# An antibody Fv against a Trm112 family protein

The target is a bacterial Trm112 family protein: MALQPWFAQLLVCPESKKPLIYFRDENFLFCPDSKLKYRIEDDIPVLLVDEAERLSDERVAELLAAAREQGLVS

The starting Fv, with heavy chain (HC) and light chain (LC) each numbered sequentially: VH: EVQLLESGGGLVQPGGSLRLSCAASGFTFRRYIMSWVRQAPGKGLEWVSAIISGGGSTYYADSVKGRFTISRDNSKNTLYLQMNSLRAEDTAVYYCARVLKSNLGSFDLWGRGTLVTVSS VL: QSVLTQPPSVSAAPGQKVTISCSGSSSKIKDSLISWYQQLPGTAPKLLIYDNNKRPSGIPDRFSGSKSGTSATLGITGLQTGDEADYYCGTFDISLRVVVFGGGTKLTVL

Folding the sequences together gives this model.
């Protein structure tokens, strides 16, 4: 099951301390500031910097554009 | 075996401090949300605090906010509760509990508890 | 000050069925996921039901959960003397962002 939306809204990036963007269909959490992608494993968000995927600037821009299109950011 | 074991309880005077520890074993502690739940003698369960797996977010019941601090050391598989400015109403058995995945209101693993008595 | 309301006690004979109610506001019940716990005398609580109606591994199907509106219900069939315990409902209150428990229900099996 995907994360409940209200729960996802409580989560912050452990590195930047900023709110995370939740991509529900792809089931991951994204921090634009730290350029980190956090996976969800067995319905548990793995909010550990050393296990996060570091993203290229190009990938960050793509995810931000997708988030705006989906109404996940203002 | 999957276990939580609390320690650090005892008798303390009002206004005093105490630090509780909870040793976890048998599961990947650093990936779980952890919580403290207390139970005053002869009374019901009262949630105290929770901490997200990476330690970046902490949550507290209003009754302990500003006096208690939850923390964790993922390298030692240990959860902590620093209790300051203790009051008689803090007297309780304190349980360490594991949150079921991301369901913040469900605790699928409990320790046996440690008793904290606040008395003059 | 968030409280879920449970009856203080219930009783029934061995082999019978009992239900325990848990009620509260929409942010506590209707819009939230309910868990139930059993606490045998002198022991730590044990999770019986999560996500309103799901059983953890090892919990027999004579324990059941349901939710309707602002009320949740724990059902226990085929009562045994070993079921004599305190029972608590619990949830995460979405609006207050805190975990709340019910006051507890003492089940007596006579």
């Amino acid at each position: 099951m995907a994360l409940q939306p209200w729960f996802a809204q409580l989560l912050v990036c452990p590195e930047s301390k900023k709110p995370l963007i939740y991509f529900r269909d792809e089931n991951f959490l994204f921090c634009p500031d730290s350029k980190l992608k956090y996976r969800i494993e067995d319905d548990i968000p793995v909010l550990l910097v050393d296990e996060a995927e570091r993203l290229s600037d190009e990938r960050v821009a793509e995810l931000l554009a997708a988030a705006r299109e989906q109404g996940l950011v203002s | 075996e999957v276990q939580l074991l609390e320690s650090g309880g005892g008798l303390v005077q009002p206004g005093g401090s105490l630090r509780l520890s909870c040793a976890a074993s048998g599961f990947t502690f650093r990936r779980y949300i952890m919580s403290w739940v207390r139970q005053a003698p002869g009374k019901g369960l009262e949630w105290v605090s929770a901490i997200i797996s990476g330690g970046g977010s902490t949550y507290y019941a209003d009754s302990v906010k500003g006096r208690f601090t939850i923390s964790r050391d993922n390298s030692k598989n240990t959860l902590y509760l620093q209790m300051n400015s203790l009051r008689a109403e803090d007297t309780a058995v304190y349980y360490c509990a594991r949150v079921l995945k991301s369901n913040l209101g469900s605790f699928d693993l409990w320790g046996r508890g440690t008793l904290v008595t606040v008395s003059s | 000050q968030s409280v879920l309301t449970q009856p203080p006690s219930v009783s029934a004979a061995p082999g019978q069925k009992v239900t325990i109610s848990c009620s509260g506001s929409s942010s506590k019940i209707k819009d939230s996921l309910i868990s139930w716990y059993q606490q045998l005398p002198g022991t730590a609580p044990k999770l019986l039901i999560y996500d309103n109606n799901k059983r953890p591994s090892g919990i027999p199907d004579r324990f059941s959960g349901s939710k309707s509106g602002t009320s949740a219900t724990l059902g226990i069939t085929g009562l045994q003397t070993g079921d004599e315990a305190d029972y608590y409902c619990g949830t995460f209150d979405i609006s207050l962002r805190v975990v709340v428990f019910g006051g507890g229900t003492k089940l007596t099996v006579l």

Every structure and every change in binding described here comes from prediction, not from measurement.

## CDR-L3 and CDR-H1

We begin with LC F92Y, which is predicted to be neutral. The phenylalanine, in CDR-L3, rests against the target's helical residues W6 and L10, and tyrosine does the same. The ring apparently does the work, and the hydroxyl adds little. The starting design remains the parent sequence.

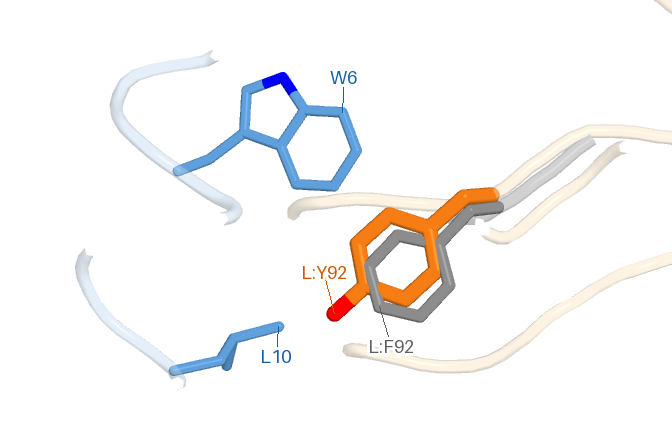
LC F92Y beside target W6 and L10, with the old side chain gray, the new one orange and the target's residues blue. These views use one predicted model apiece and draw its polar contacts as dashes; only those that persist from model to model count as bonds in the text.

HC R31N is predicted to destabilize the complex severely. This CDR-H1 arginine forms salt bridges with target E41 and E51 and lies against V46, though it also sits near the like-charged R39. With asparagine, the binder cannot be placed reliably. A short polar side chain probably neither reaches the acids nor covers the valine, and we keep arginine.

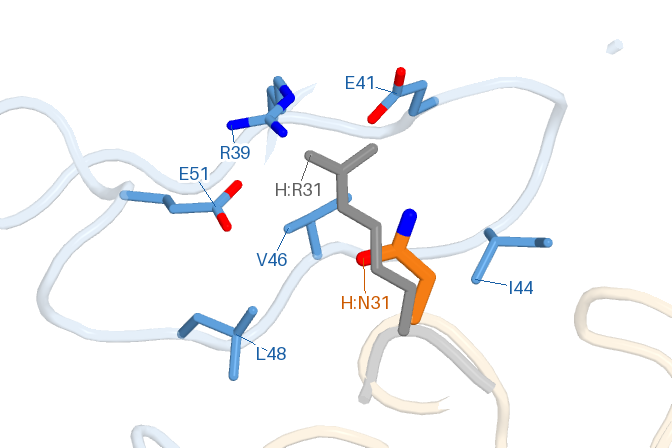
HC R31N with target R39, E41, I44, V46, L48 and E51.

## CDR-H2 and its neighboring loops

The CDR-H2 pair HC I52F/S57M comes out ahead in the prediction. HC I52 leaned on target L47, whereas the phenylalanine meets F7 and L11. HC S57 only grazed target L10 and V12, whereas methionine settles against L11 and V12. Larger nonpolar side chains plausibly cover this hydrophobic surface better, though we cannot divide the credit. Both mutations enter the parent sequence.

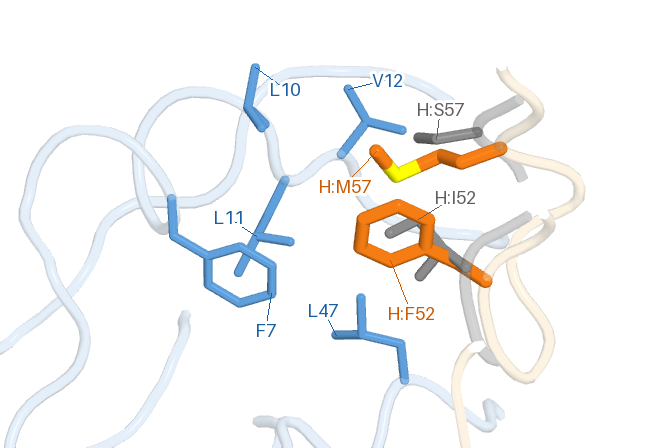
HC I52F/S57M among target F7, L10, L11, V12 and L47.

Next door, HC G56L is predicted to make no real difference. Glycine has no lasting contact with the target, and leucine reaches P14 and K17, while HC R30 moves against target E51. These added contacts do not explain the flat result, and the mutation is not kept.

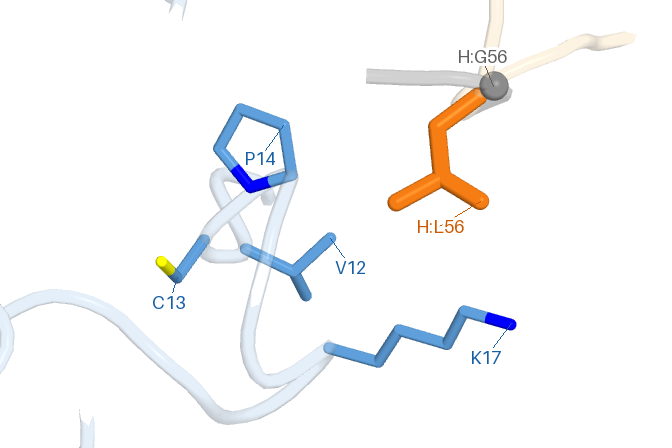
HC G56L near target V12, C13, P14 and K17.

Combining HC R31S/L104F with LC F92E is predicted to be strongly deleterious, and no dependable structure emerges. Serine gives up the arginine's salt bridges and its contact with target V46. HC L104, in CDR-H3, sat against target W6 and F7, where a ring may not fit. Glutamate brings a charge to the spot facing target W6 and L10. Any of these could be responsible, and the parent sequence stands.

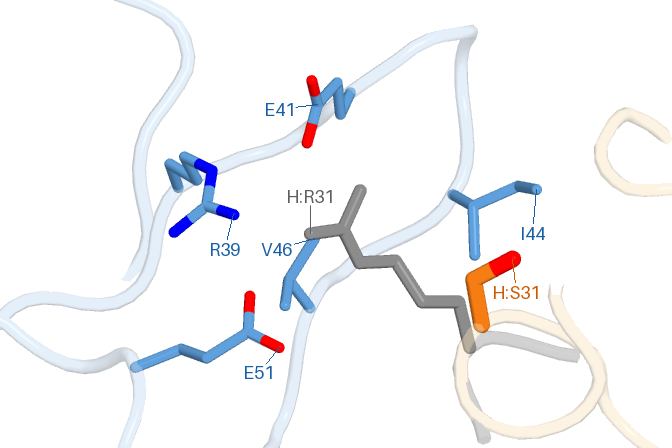
HC R31S, laid onto the earlier design's pose, with target R39, E41, I44, V46 and E51.

HC F52M/G55S with LC I94M comes out level in the prediction. HC M52 holds on to target F7 but loses L11, as does HC M57. Where glycine had no stable partner, HC S55 touches target V12 and makes a backbone hydrogen bond to K17. LC M94 meets target W6 just as isoleucine did. Gains and losses may cancel, and nothing is carried forward.

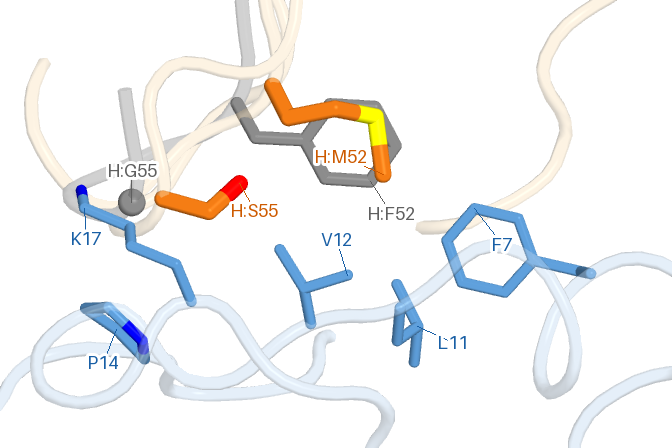
HC F52M/G55S with target F7, L11, V12, P14 and K17.

With HC R30F/M57Y, the design falls far behind in the prediction, and its binding mode is uncertain. HC R30 lay along target L48 and paired with D50 and E51, and phenylalanine cannot form such salt bridges. A rigid tyrosine may also suit target L11 and V12 less well than flexible methionine does. We cannot separate the effects, and both mutations are dropped.

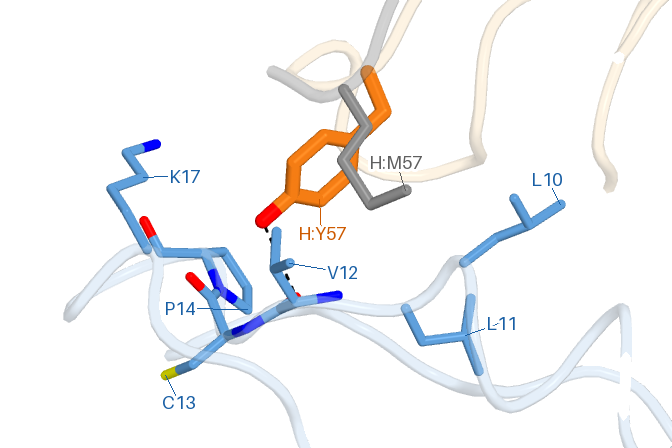
HC M57Y beside target L10, L11, V12, C13, P14 and K17.

## Around target I44, V46 and L47

HC R31I is predicted to stabilize the complex greatly. The salt bridges from this position to target E41 and E51 disappear, along with its closeness to R39, and isoleucine nestles against E41, I44 and V46. Nearby, HC S53 gains a hydrogen bond to the backbone of target L47, while HC R30 loses its bridge to D50 and approaches R39.

Recall that asparagine also removed the charge, yet fared badly. The likely lesson is that this site rewards nonpolar bulk, which arginine's long stem partly supplies and isoleucine supplies better. HC R31I joins the parent sequence.

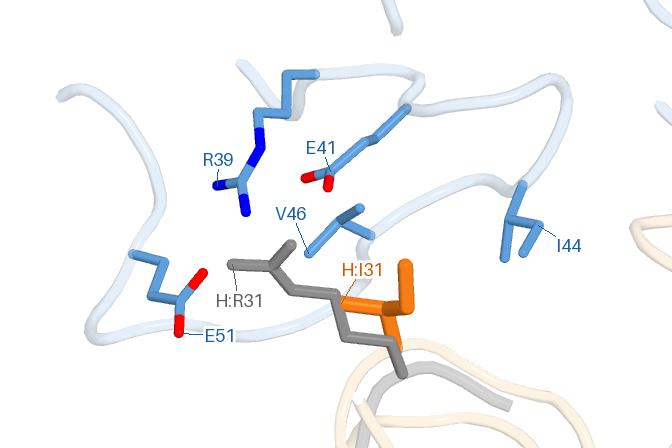
HC R31I with target R39, E41, I44, V46 and E51.

For HC F52W/M57V/S102D, the prediction is strongly deleterious, with no trustworthy placement of the binder. Tryptophan may crowd the space at target F7 and L11, and valine may fall short of L11 and V12. HC S102 touched target F7 and hydrogen-bonded to the backbone of D43, so aspartate would put a negative charge beside an acidic residue. These are only candidate causes, and the parent sequence is unchanged.

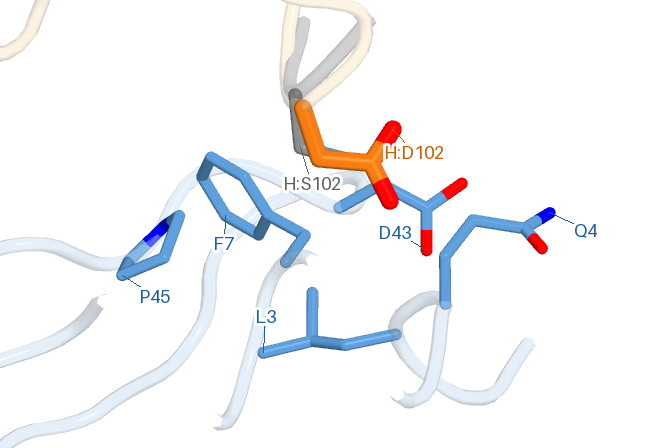
HC S102D near target L3, Q4, F7, D43 and P45.

HC I31P/G54N is predicted to destabilize the complex heavily. Proline merely brushes target I44 and P45, giving up isoleucine's hold on E41, I44 and V46. HC G54 skimmed target L47 and L48, and asparagine instead contacts P14. Elsewhere, HC R30 regains target D50 and HC L104 meets W6, while LC F92 loses L10. The lost packing at HC position 31 is a plausible cause, though not an isolated one. Neither mutation stays.

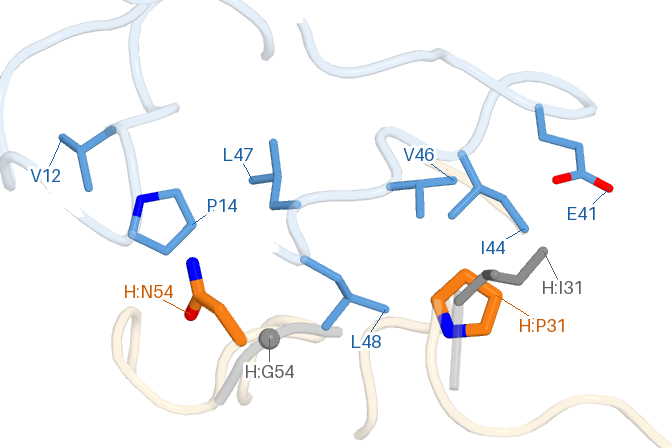
HC I31P/G54N with target V12, P14, E41, I44, V46, L47 and L48.

HC G54P/G56L together with LC I29S is predicted to be beneficial. Where glycine hardly reached the target, HC P54 fits against P14, L47 and L48, and HC L56 now covers V12, P14 and K17. HC M57 adds target L10 and HC L104 adds W6, although HC S53 loses its hydrogen bond. LC position 29, in CDR-L1, has no persistent target contact before or after.

Since HC G56L alone was neutral in an earlier parent sequence, it is tempting to credit proline, which adds nonpolar surface and may stiffen the loop. But no design tests it alone. All three mutations are carried forward.

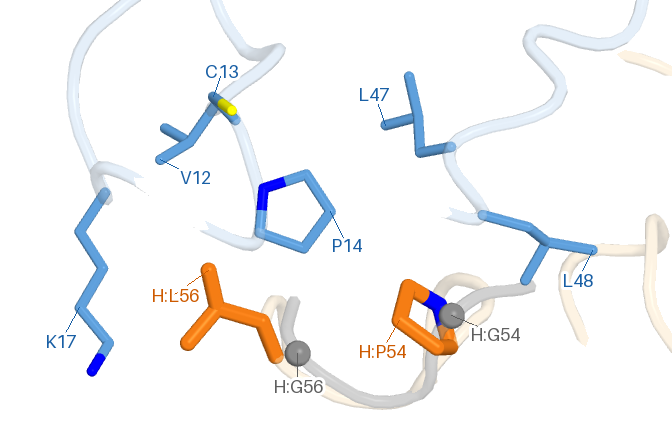
HC G54P/G56L against target V12, C13, P14, K17, L47 and L48.

## Across the heavy and light chain loops

HC R30Y/Y59R with LC F92I comes out far behind in the prediction and yields no clear bound structure. Tyrosine ends the closeness of like charges between HC R30 and target R39, but forfeits the salt bridge to E51. HC Y59 had only a faint contact with target L10, and arginine puts a charge near that leucine. LC F92I removes the ring lying against target W6. Both designs that replace HC R30 with an aromatic fare poorly, but both carry other mutations. We keep the parent sequence.

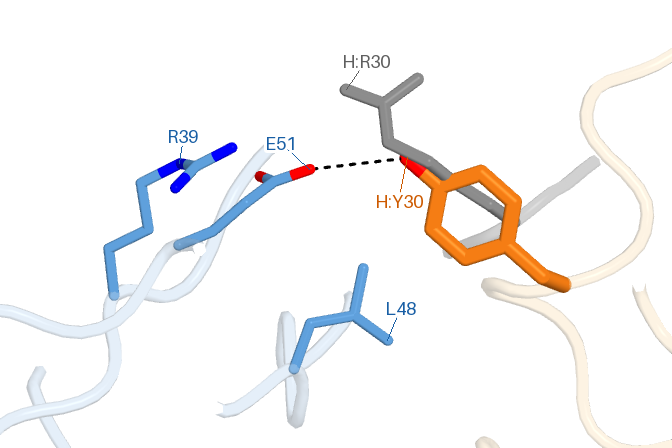
HC R30Y with target R39, L48 and E51.

The prediction for HC Y32F is neutral. Either ring rests on target I44, so the hydroxyl seems dispensable in this nonpolar contact. Tyrosine stays.

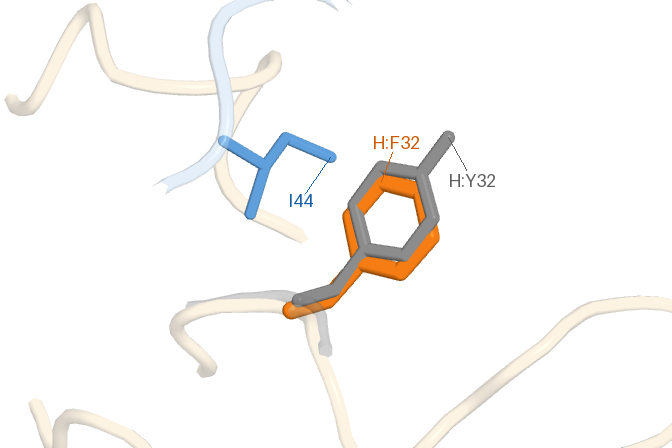
HC Y32F beside target I44.

A large destabilization of the complex is predicted for HC P54G/M57R/L104G, which leaves the pose in doubt. The glycines strip away the side chains that met target P14, L47 and L48 and target W6 and F7. Arginine introduces a charge where methionine lay along target L10, L11 and V12. The combined loss of hydrophobic packing is a likely explanation, and the design is set aside.

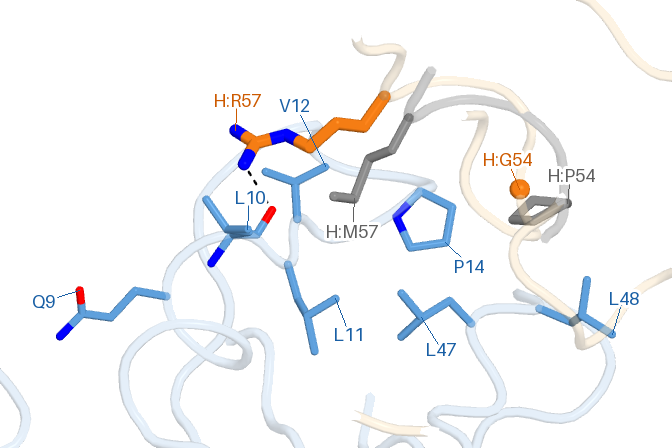
HC P54G/M57R with target Q9, L10, L11, V12, P14, L47 and L48.

HC I31S/L104V plus LC F92W is predicted to be highly deleterious. Isoleucine covered target I44 and V46, but serine makes only glancing contact with I44 and P45. The shorter HC V104 keeps target F7 and loses W6, and HC P54 slips off L47 and L48. LC W92 reaches target L10 as well as W6, evidently without making up the difference. The result fits a need for nonpolar bulk at HC position 31, without proving it. None of these mutations is kept.

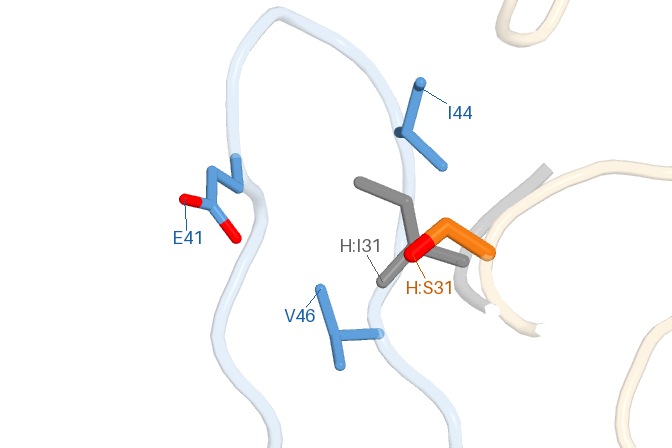
HC I31S with target E41, I44 and V46.

LC D31T, in CDR-L1, comes out about even in the prediction. Aspartate just skirts target Q4 and W6, and threonine has no regular contact at all. HC P54 also loses target L48, to little apparent effect. This LC position seems peripheral, and the parent sequence stays as it is.

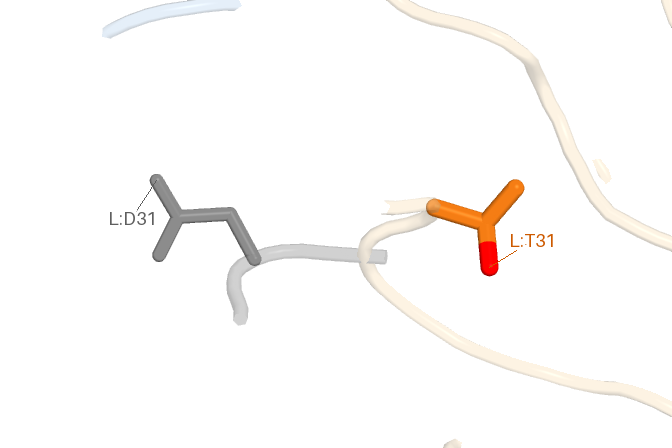
LC D31T, with the old binder laid onto the new pose and no target residue close enough to draw.

## What the target wants

The best design carries HC R31I/I52F/G54P/G56L/S57M and LC I29S. It comes out far ahead of the start in the prediction, with a confidently modelled interface.

Its sequence is: VH: EVQLLESGGGLVQPGGSLRLSCAASGFTFRIYIMSWVRQAPGKGLEWVSAIFSPGLMTYYADSVKGRFTISRDNSKNTLYLQMNSLRAEDTAVYYCARVLKSNLGSFDLWGRGTLVTVSS VL: QSVLTQPPSVSAAPGQKVTISCSGSSSKSKDSLISWYQQLPGTAPKLLIYDNNKRPSGIPDRFSGSKSGTSATLGITGLQTGDEADYYCGTFDISLRVVVFGGGTKLTVL

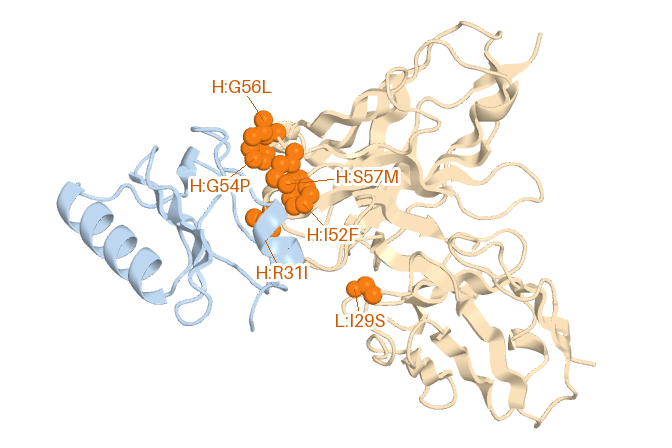
The whole final complex, with the target pale blue, the binder pale orange and the side chains that differ from the start as orange spheres.

Above all, the predictions favor well-fitted nonpolar side chains. The clearest case is HC position 31, where isoleucine on target I44 and V46 outperforms a salt-bridging arginine. Beside it, HC position 32 accepts either tyrosine or phenylalanine. In CDR-H2, the favored set is F52, P54, L56 and M57, covering target F7, L10 to V12, P14, K17, L47 and L48, although these residues earned their places in groups.

The target's helical patch of W6, F7 and L10 is met by HC I33 and L104 and by LC F92, I94 and R97, with tyrosine also tolerated at LC position 92. Polar contacts that appear worth preserving are the salt bridge from HC R30 to target E51 and the hydrogen bond from HC S102 to the backbone of target D43, next to where HC K101 rests on the same loop.

The predictions argue against short polar residues at HC position 31. More tentatively, because the evidence comes from combined mutations, they disfavor proline there, aromatics at HC position 30, a shortened HC L104, and new charges at HC positions 57 and 102 or LC position 92.